A tyrosine stands out on the helical face of the target, a bacterial type II toxin-antitoxin system toxin of the RelE/ParE family. The site around it combines aliphatic side chains, lysines, asparagines and the edge of a β-strand.

Target sequence: MAYKIEWDIRAYRELKEINNKDAVRILNAVNKLYKQPYVSGEPLEGKFKGKYRMRVGDYRVIYWVKEDEKTVYIISVGHRKDIYR

Starting minibinder, 92 residues: SMDLKELLKDLDPETRKLAEKLLKVAEKYKISKSDILFAILVFLTARESGLIVSVHPEPDGRFRVAVYPAEPSEEEILKEFEKFLKELKELQ

Structure prediction before any mutation:
Amino acid sequence: MAYKIEWDIRAYRELKEINNKDAVRILNAVNKLYKQPYVSGEPLEGKFKGKYRMRVGDYRVIYWVKEDEKTVYIISVGHRKDIYR
Amino acid sequence: SMDLKELLKDLDPETRKLAEKLLKVAEKYKISKSDILFAILVFLTARESGLIVSVHPEPDGRFRVAVYPAEPSEEEILKEFEKFLKELKELQ
């Protein structure tokens, strides 16, 4: 059973600020979540409890899986150095 | 920032023809080149995996970019791309 992927506009804008090569790698990784959203991601704690993190090279993708709607919501995309600032 | 040469680099002939058609559709809109080229990158990347991009307006005046499985025809991709450009124009 497949998932719909939805990008928050803020995450879309964050992705736009990344160079083409890395943005394509992130897009490819995110696009694969439509089949198996839990395989590549790890659950988060603290202020992100209930959300997941997927690692794509030096970048991190934060997302939420809403099972009742079969939707993966992309919340943010950032470089590992920037995401904890 | 992205430029046209970088976008078209290493594309197979069929994908390059689609990219050129997407650029032609975008000529109708006064949208920044970087926004247009990035949108094309997103659409082509999704198509490569058998996905289609669509835009969904939100009640608060924002919108979300949806990506979902389909086996879109070129016509469907061009239609959804034009819808996407219209939303990008409204954000300017």

The binder initially lays helix 3 across target Tyr12, Leu15, Lys16, Val24 and Leu27, and pairs strand 2 with target Ile5 and Trp7. Every structure and binding outcome here comes from prediction rather than measurement. Each variant is built from the incumbent, the best design so far, and its substitutions are discarded unless it improves on that design.

## Variant 1

Glu6→Arg, Phe38→Trp, Leu41→Phe and Arg64→Met together greatly weaken predicted binding. No reliable complex emerges. Binder Phe38 had rested on target Tyr12, Leu15 and Lys16, and binder Leu41 on target Val24, so larger residues may crowd this face. Methionine also cannot keep the salt bridge to target Glu6.

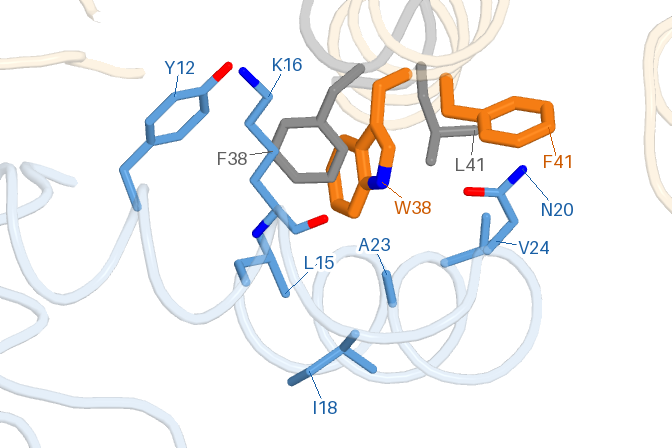
Phe38→Trp and Leu41→Phe near target Tyr12 and Val24, with old side chains gray, new ones orange and target residues blue. Each close-up shows one of several predicted models, with close polar atoms joined by dashes; the text follows the consensus of the predictions, so the two can differ.

## Variant 2

Against the incumbent, Phe38→Leu, Ser49→Gln, Phe63→Ile and Val67→Ile are predicted to give a better binder. On helix 3, Ser49 only grazed the target, whereas the longer glutamine hydrogen-bonds to target Asn31 and the Asn28 backbone. The other three positions keep their partners. The new bonds plausibly help, although no substitution is isolated, and all four are carried forward.

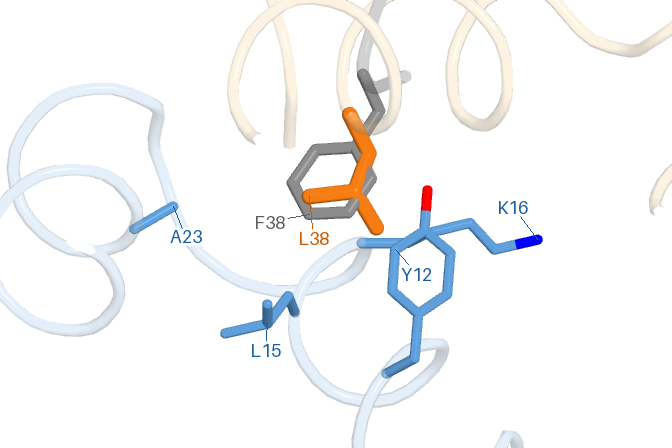
Phe38→Leu beside target Tyr12, Leu15 and Lys16.

## Variant 3

Asp35→Phe, Ala46→Leu, Ala66→Met and Leu88→Phe make the design bind far worse in prediction. Phenylalanine cannot replace the salt bridge from binder Asp35 to target Lys16, and every substitution adds bulk. Without a dependable model of the complex, either explanation remains tentative.

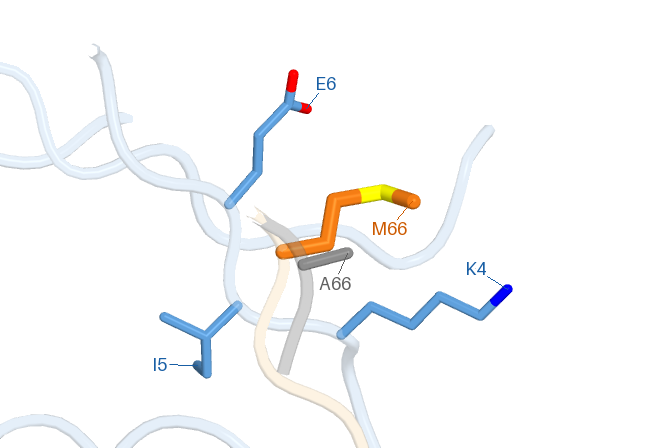
Ala66→Met beside target Lys4, Ile5 and Glu6.

## Variant 4

Once Asp3→Glu, Leu41→Phe, Gln49→Leu and Leu51→Gln are introduced, predicted binding becomes much weaker. The binder's placement is uncertain, but leucine cannot form the side-chain hydrogen bonds of Gln49, and a polar residue at loop position 51 may lie less comfortably against target Tyr34.

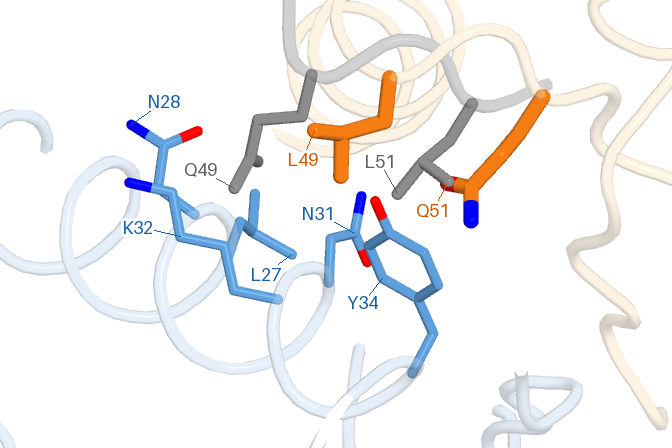
Gln49→Leu and Leu51→Gln near target Asn28, Asn31 and Tyr34.

## Variant 5

The binder receives Ser1→Met and Leu51→Tyr, and the computed outcome is a steep decline. The terminal methionine now touches target Lys16, while the tyrosine retains target Tyr34 but loses Asn31. These modest changes do not explain so large a fall.

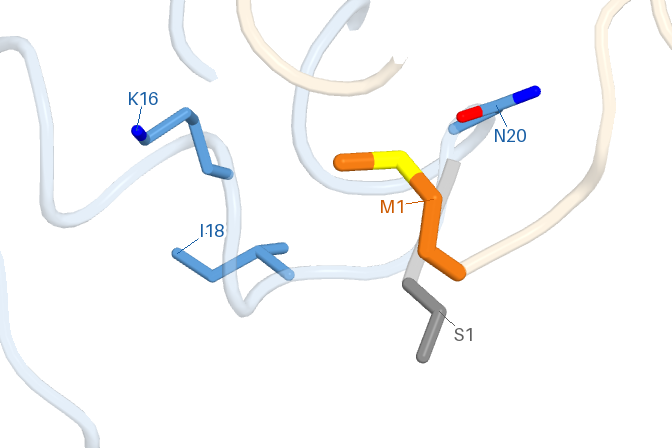
Ser1→Met near target Lys16, Ile18 and Asn20.

## Variant 6

Pairing Ala66→Gly with Leu88→Phe hurts predicted binding. From helix 4, phenylalanine reaches target Tyr12 and Arg13, but binder Leu91 loses target Ile9. Glycine gives up the contact with target Lys4 and, being flexible, may loosen strand 2.

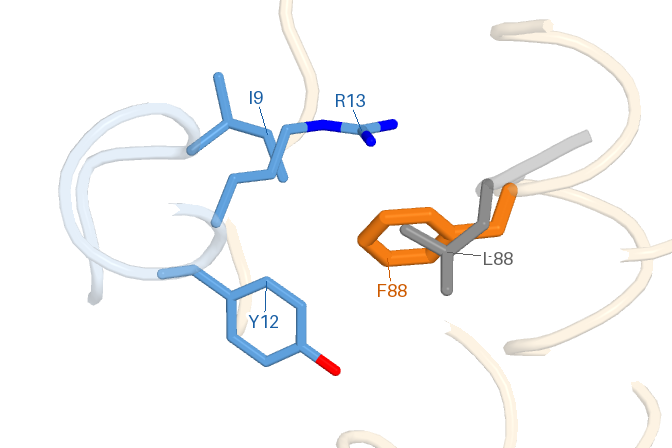
Leu88→Phe beside target Ile9, Tyr12 and Arg13.

## Variant 7

Met2→Lys and Leu88→Ile leave predicted binding essentially unchanged. Isoleucine settles against target Tyr12 as binder Val42 leaves it. Position 2 loses target Asn20 while binder Leu37 gains it, and the hydrogen bond to target Asn31 disappears. The exchanges may roughly cancel.

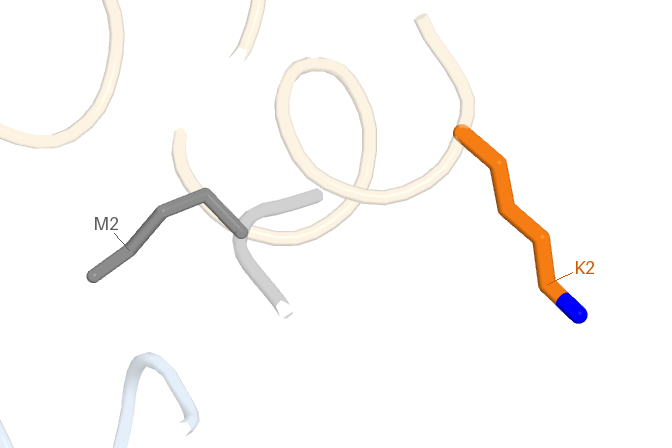
Met2→Lys, with the old binder overlaid on the new pose and no target residue close enough to draw.

## Variant 8

Met2→Phe and Ala66→Arg are predicted to leave the binder about as good as the incumbent. Arginine retains the contact with target Lys4 and adds a salt bridge to target Glu6. This gain may be offset at target Asn20, which binder positions 2 and 41 both release.

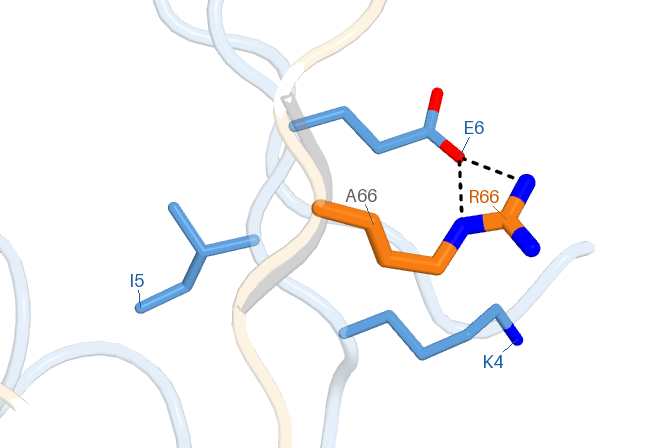
Ala66→Arg beside target Lys4 and Glu6.

## Variant 9

Leu51→Lys, Arg64→His, Ala66→Ser and Phe84→Trp make modelled binding far worse, and no trustworthy arrangement is found. Histidine, shorter and mostly neutral, is unlikely to preserve the salt bridge to target Glu6. The substitutions at 51 and 84 may also disturb packing against target Tyr34 and Tyr12, respectively.

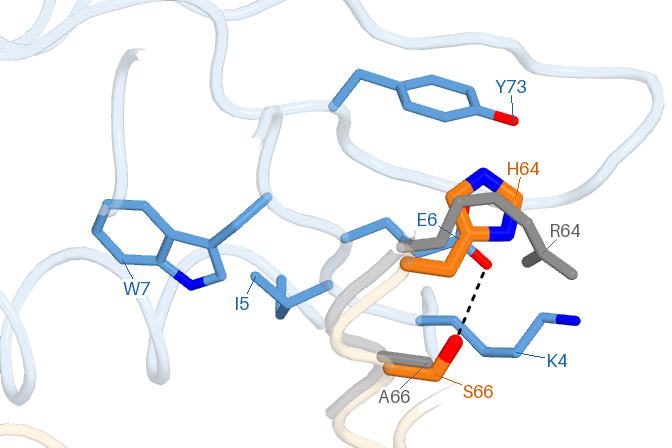
Arg64→His and Ala66→Ser near target Lys4, Glu6 and Tyr73.

## Variant 10

With Val42→Asn and Ile63→Asn, the design becomes a much weaker binder in prediction. Binder Asn42 hydrogen-bonds to target Tyr12 but loses Leu27, and binder Asn63 no longer covers target Ile9. Amides are costly to remove from water, so the new bond probably cannot repay the lost hydrophobic packing.

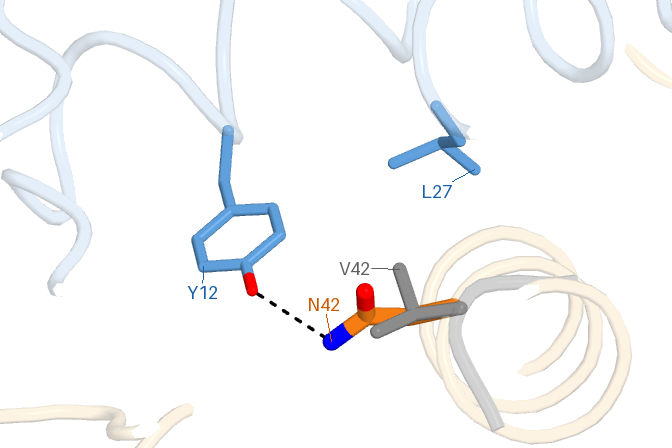
Val42→Asn with target Tyr12 and Leu27.

## Variant 11

The substitutions are Met2→Ile, Asp3→Glu, Leu41→Tyr and Ile67→Val, and the predicted result is a decline. Positions 41 and 67 keep their partners, but the binder's N-terminal loop largely lets go of target Asn20. Binder Thr45 replaces Gln49 in bonding to target Asn31, and binder Val42 loses target Tyr12. The cost may be spread across these changes.

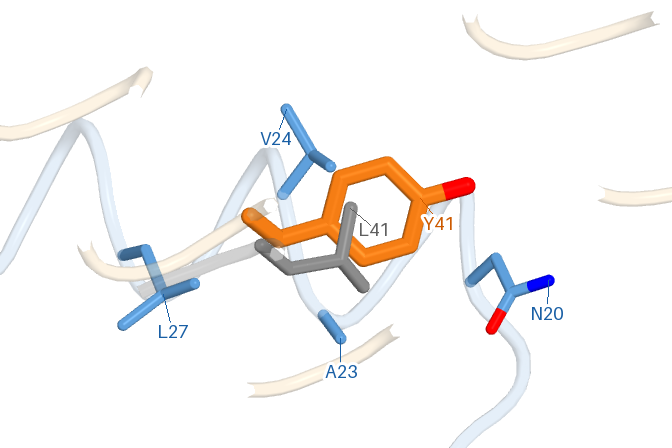
Leu41→Tyr near target Asn20, Val24 and Leu27.

## Variant 12

Combining Leu37→Ile with Ala66→Glu helps predicted binding, and both pass into the new incumbent. Glutamate lies against target Lys4, as alanine did, and its negative charge may suit that neighbour, although no salt bridge appears. Isoleucine merely brushes target Asn20.

Elsewhere, binder Ser1 gains a backbone hydrogen bond to target Glu17, and binder Met2 moves from target Asn20 to Lys16. The modelled strand pairing also differs, with binder Val65 now bonding to target Ile5 in place of binder Ile67. Neither substitution can be credited alone.

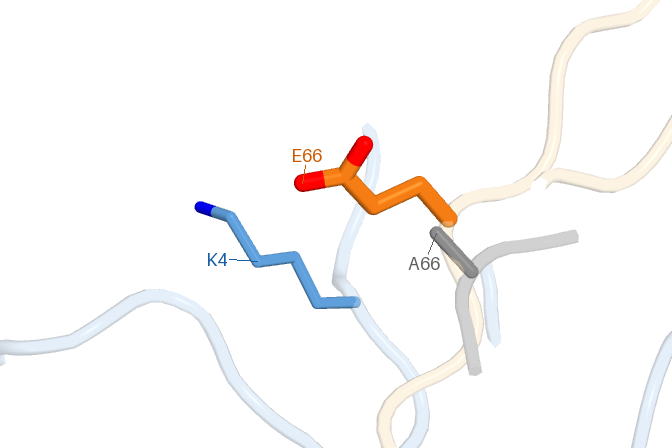
Ala66→Glu beside target Lys4, with the old binder overlaid on the new pose.

## Variant 13

Ala39→Val and Thr45→Phe sharply weaken predicted binding. Binder Ala39 sat just beside target Tyr12, and binder Thr45 fitted against target Leu27 and Asn28. Helix 3 may lack room for the larger pair, though no reliable complex is available to show it.

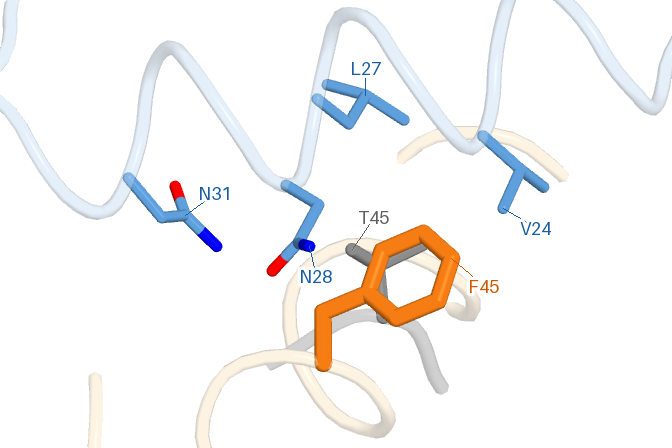
Thr45→Phe near target Leu27, Asn28 and Asn31.

## Variant 14

Asp35→Asn, Ala39→Glu, Leu41→Phe and Leu51→Ala are expected to give a far poorer binder than the incumbent. Glutamate hydrogen-bonds to target Tyr12, but the salt bridge to target Lys16 gives way to a backbone hydrogen bond, and alanine scarcely reaches target Tyr34. The binder shifts and its first residues lose their contacts, suggesting a broadly disturbed fit.

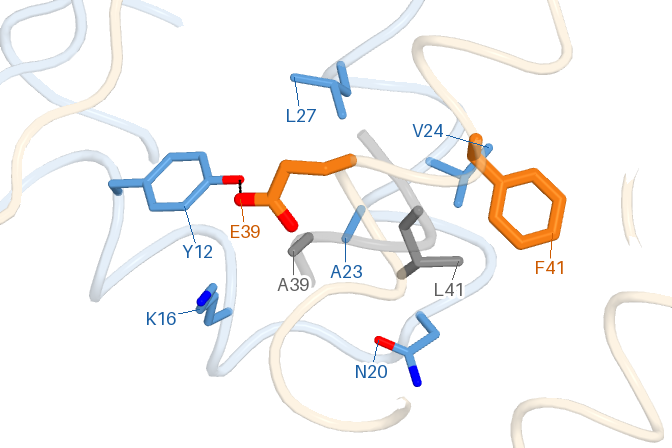
Leu41→Phe and Ala39→Glu near target Tyr12, Lys16 and Val24.

## Variant 15

Val42→Phe, Arg64→Lys, Val65→Asp and Glu66→Tyr make computed binding worse. Phenylalanine keeps target Leu27 and adds Trp7, Tyr12 and Leu15, while lysine forms a salt bridge with target Glu6. However, aspartate, a poor strand former, loses both the packing and the backbone bond to target Ile5, which may outweigh those gains.

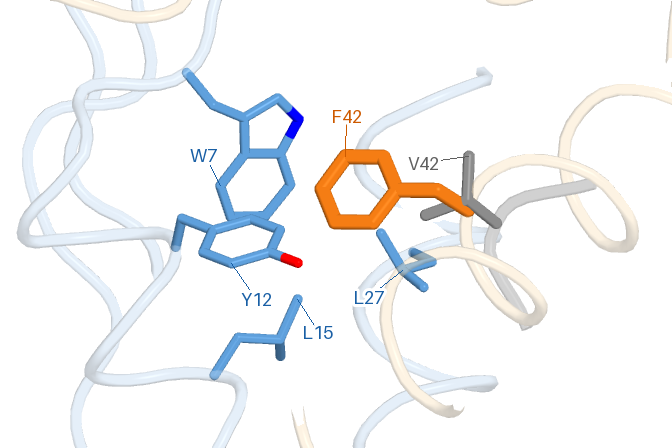
Val42→Phe among target Trp7, Tyr12, Leu15 and Leu27.

## Variant 16

Once Ile63→Trp and Ile67→Gln are introduced, predicted binding is far weaker. Tryptophan touches target Ile9 and Tyr12 but lacks the backbone bond to target Trp7. Glutamine trades packing against target Asn31 and Tyr34 for hydrogen bonds to target Ile5, Trp7 and Asn31. Strand 2 appears to realign, and the polar bonds may compensate poorly.

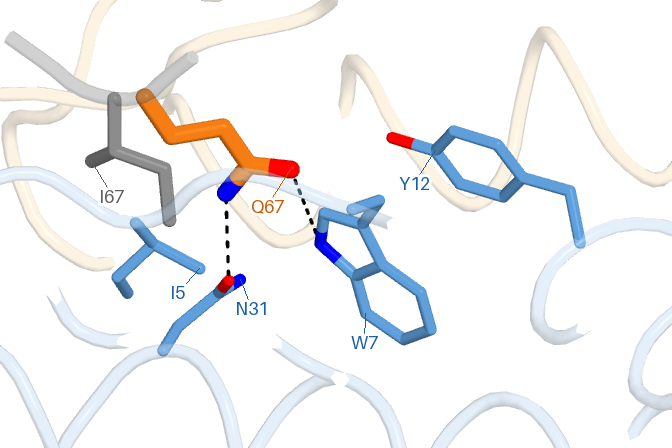
Ile67→Gln near target Ile5, Trp7 and Asn31, with the old binder overlaid on the new pose.

## Variant 17

The binder receives Asp3→Glu and Leu7→Phe, with no appreciable change in predicted binding. Position 7, in helix 1, still only skims target Asn20. The N-terminal loop loses contacts with target Lys16, Glu17 and Asn20, which suggests that they contribute little.

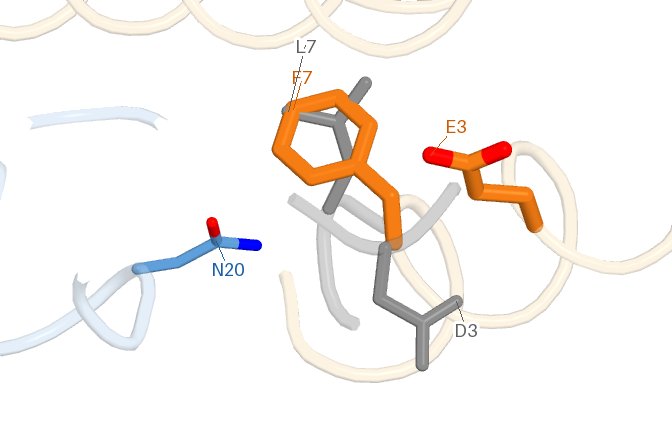
Asp3→Glu and Leu7→Phe near target Asn20, with the old binder overlaid on the new pose.

## The resulting design

Variant 12 is the best design overall and is predicted to bind better than the start. It carries Leu37→Ile, Phe38→Leu, Ser49→Gln, Phe63→Ile, Ala66→Glu and Val67→Ile.

Final sequence: SMDLKELLKDLDPETRKLAEKLLKVAEKYKISKSDIILAILVFLTAREQGLIVSVHPEPDGRIRVEIYPAEPSEEEILKEFEKFLKELKELQ

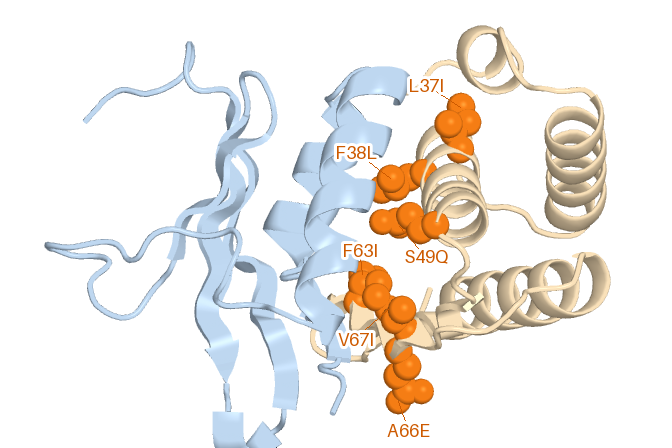
The final complex, with the target pale blue, the binder pale orange and side chains that differ from the start as orange spheres.

Because substitutions always come in groups, preferences at single positions are inferences. On binder helix 3, the predictions favor moderately sized side chains, with Leu38, Leu41, Val42 and Thr45 covering target Tyr12, Leu15, Val24 and Leu27. Polar residues flank this patch: binder Asp35 pairs with target Lys16, and binder Gln49 reaches target Asn28 and Asn31. Beyond the helix, binder Leu51 meets target Tyr34, and every variant replacing it fares far worse.

On strand 2, the predictions favor β-branched hydrophobic residues at 63, 65 and 67, the first two pairing with the backbone of target Trp7 and Ile5. Binder Arg62 and Arg64 face target Glu6, and binder Glu66 faces target Lys4. The predictions disfavor combinations that place aromatics at binder position 41, enlarge 39 and 45, remove the charge at 35, or exchange hydrophobic residues at 42, 63, 65 or 67 for polar ones, even when new hydrogen bonds form.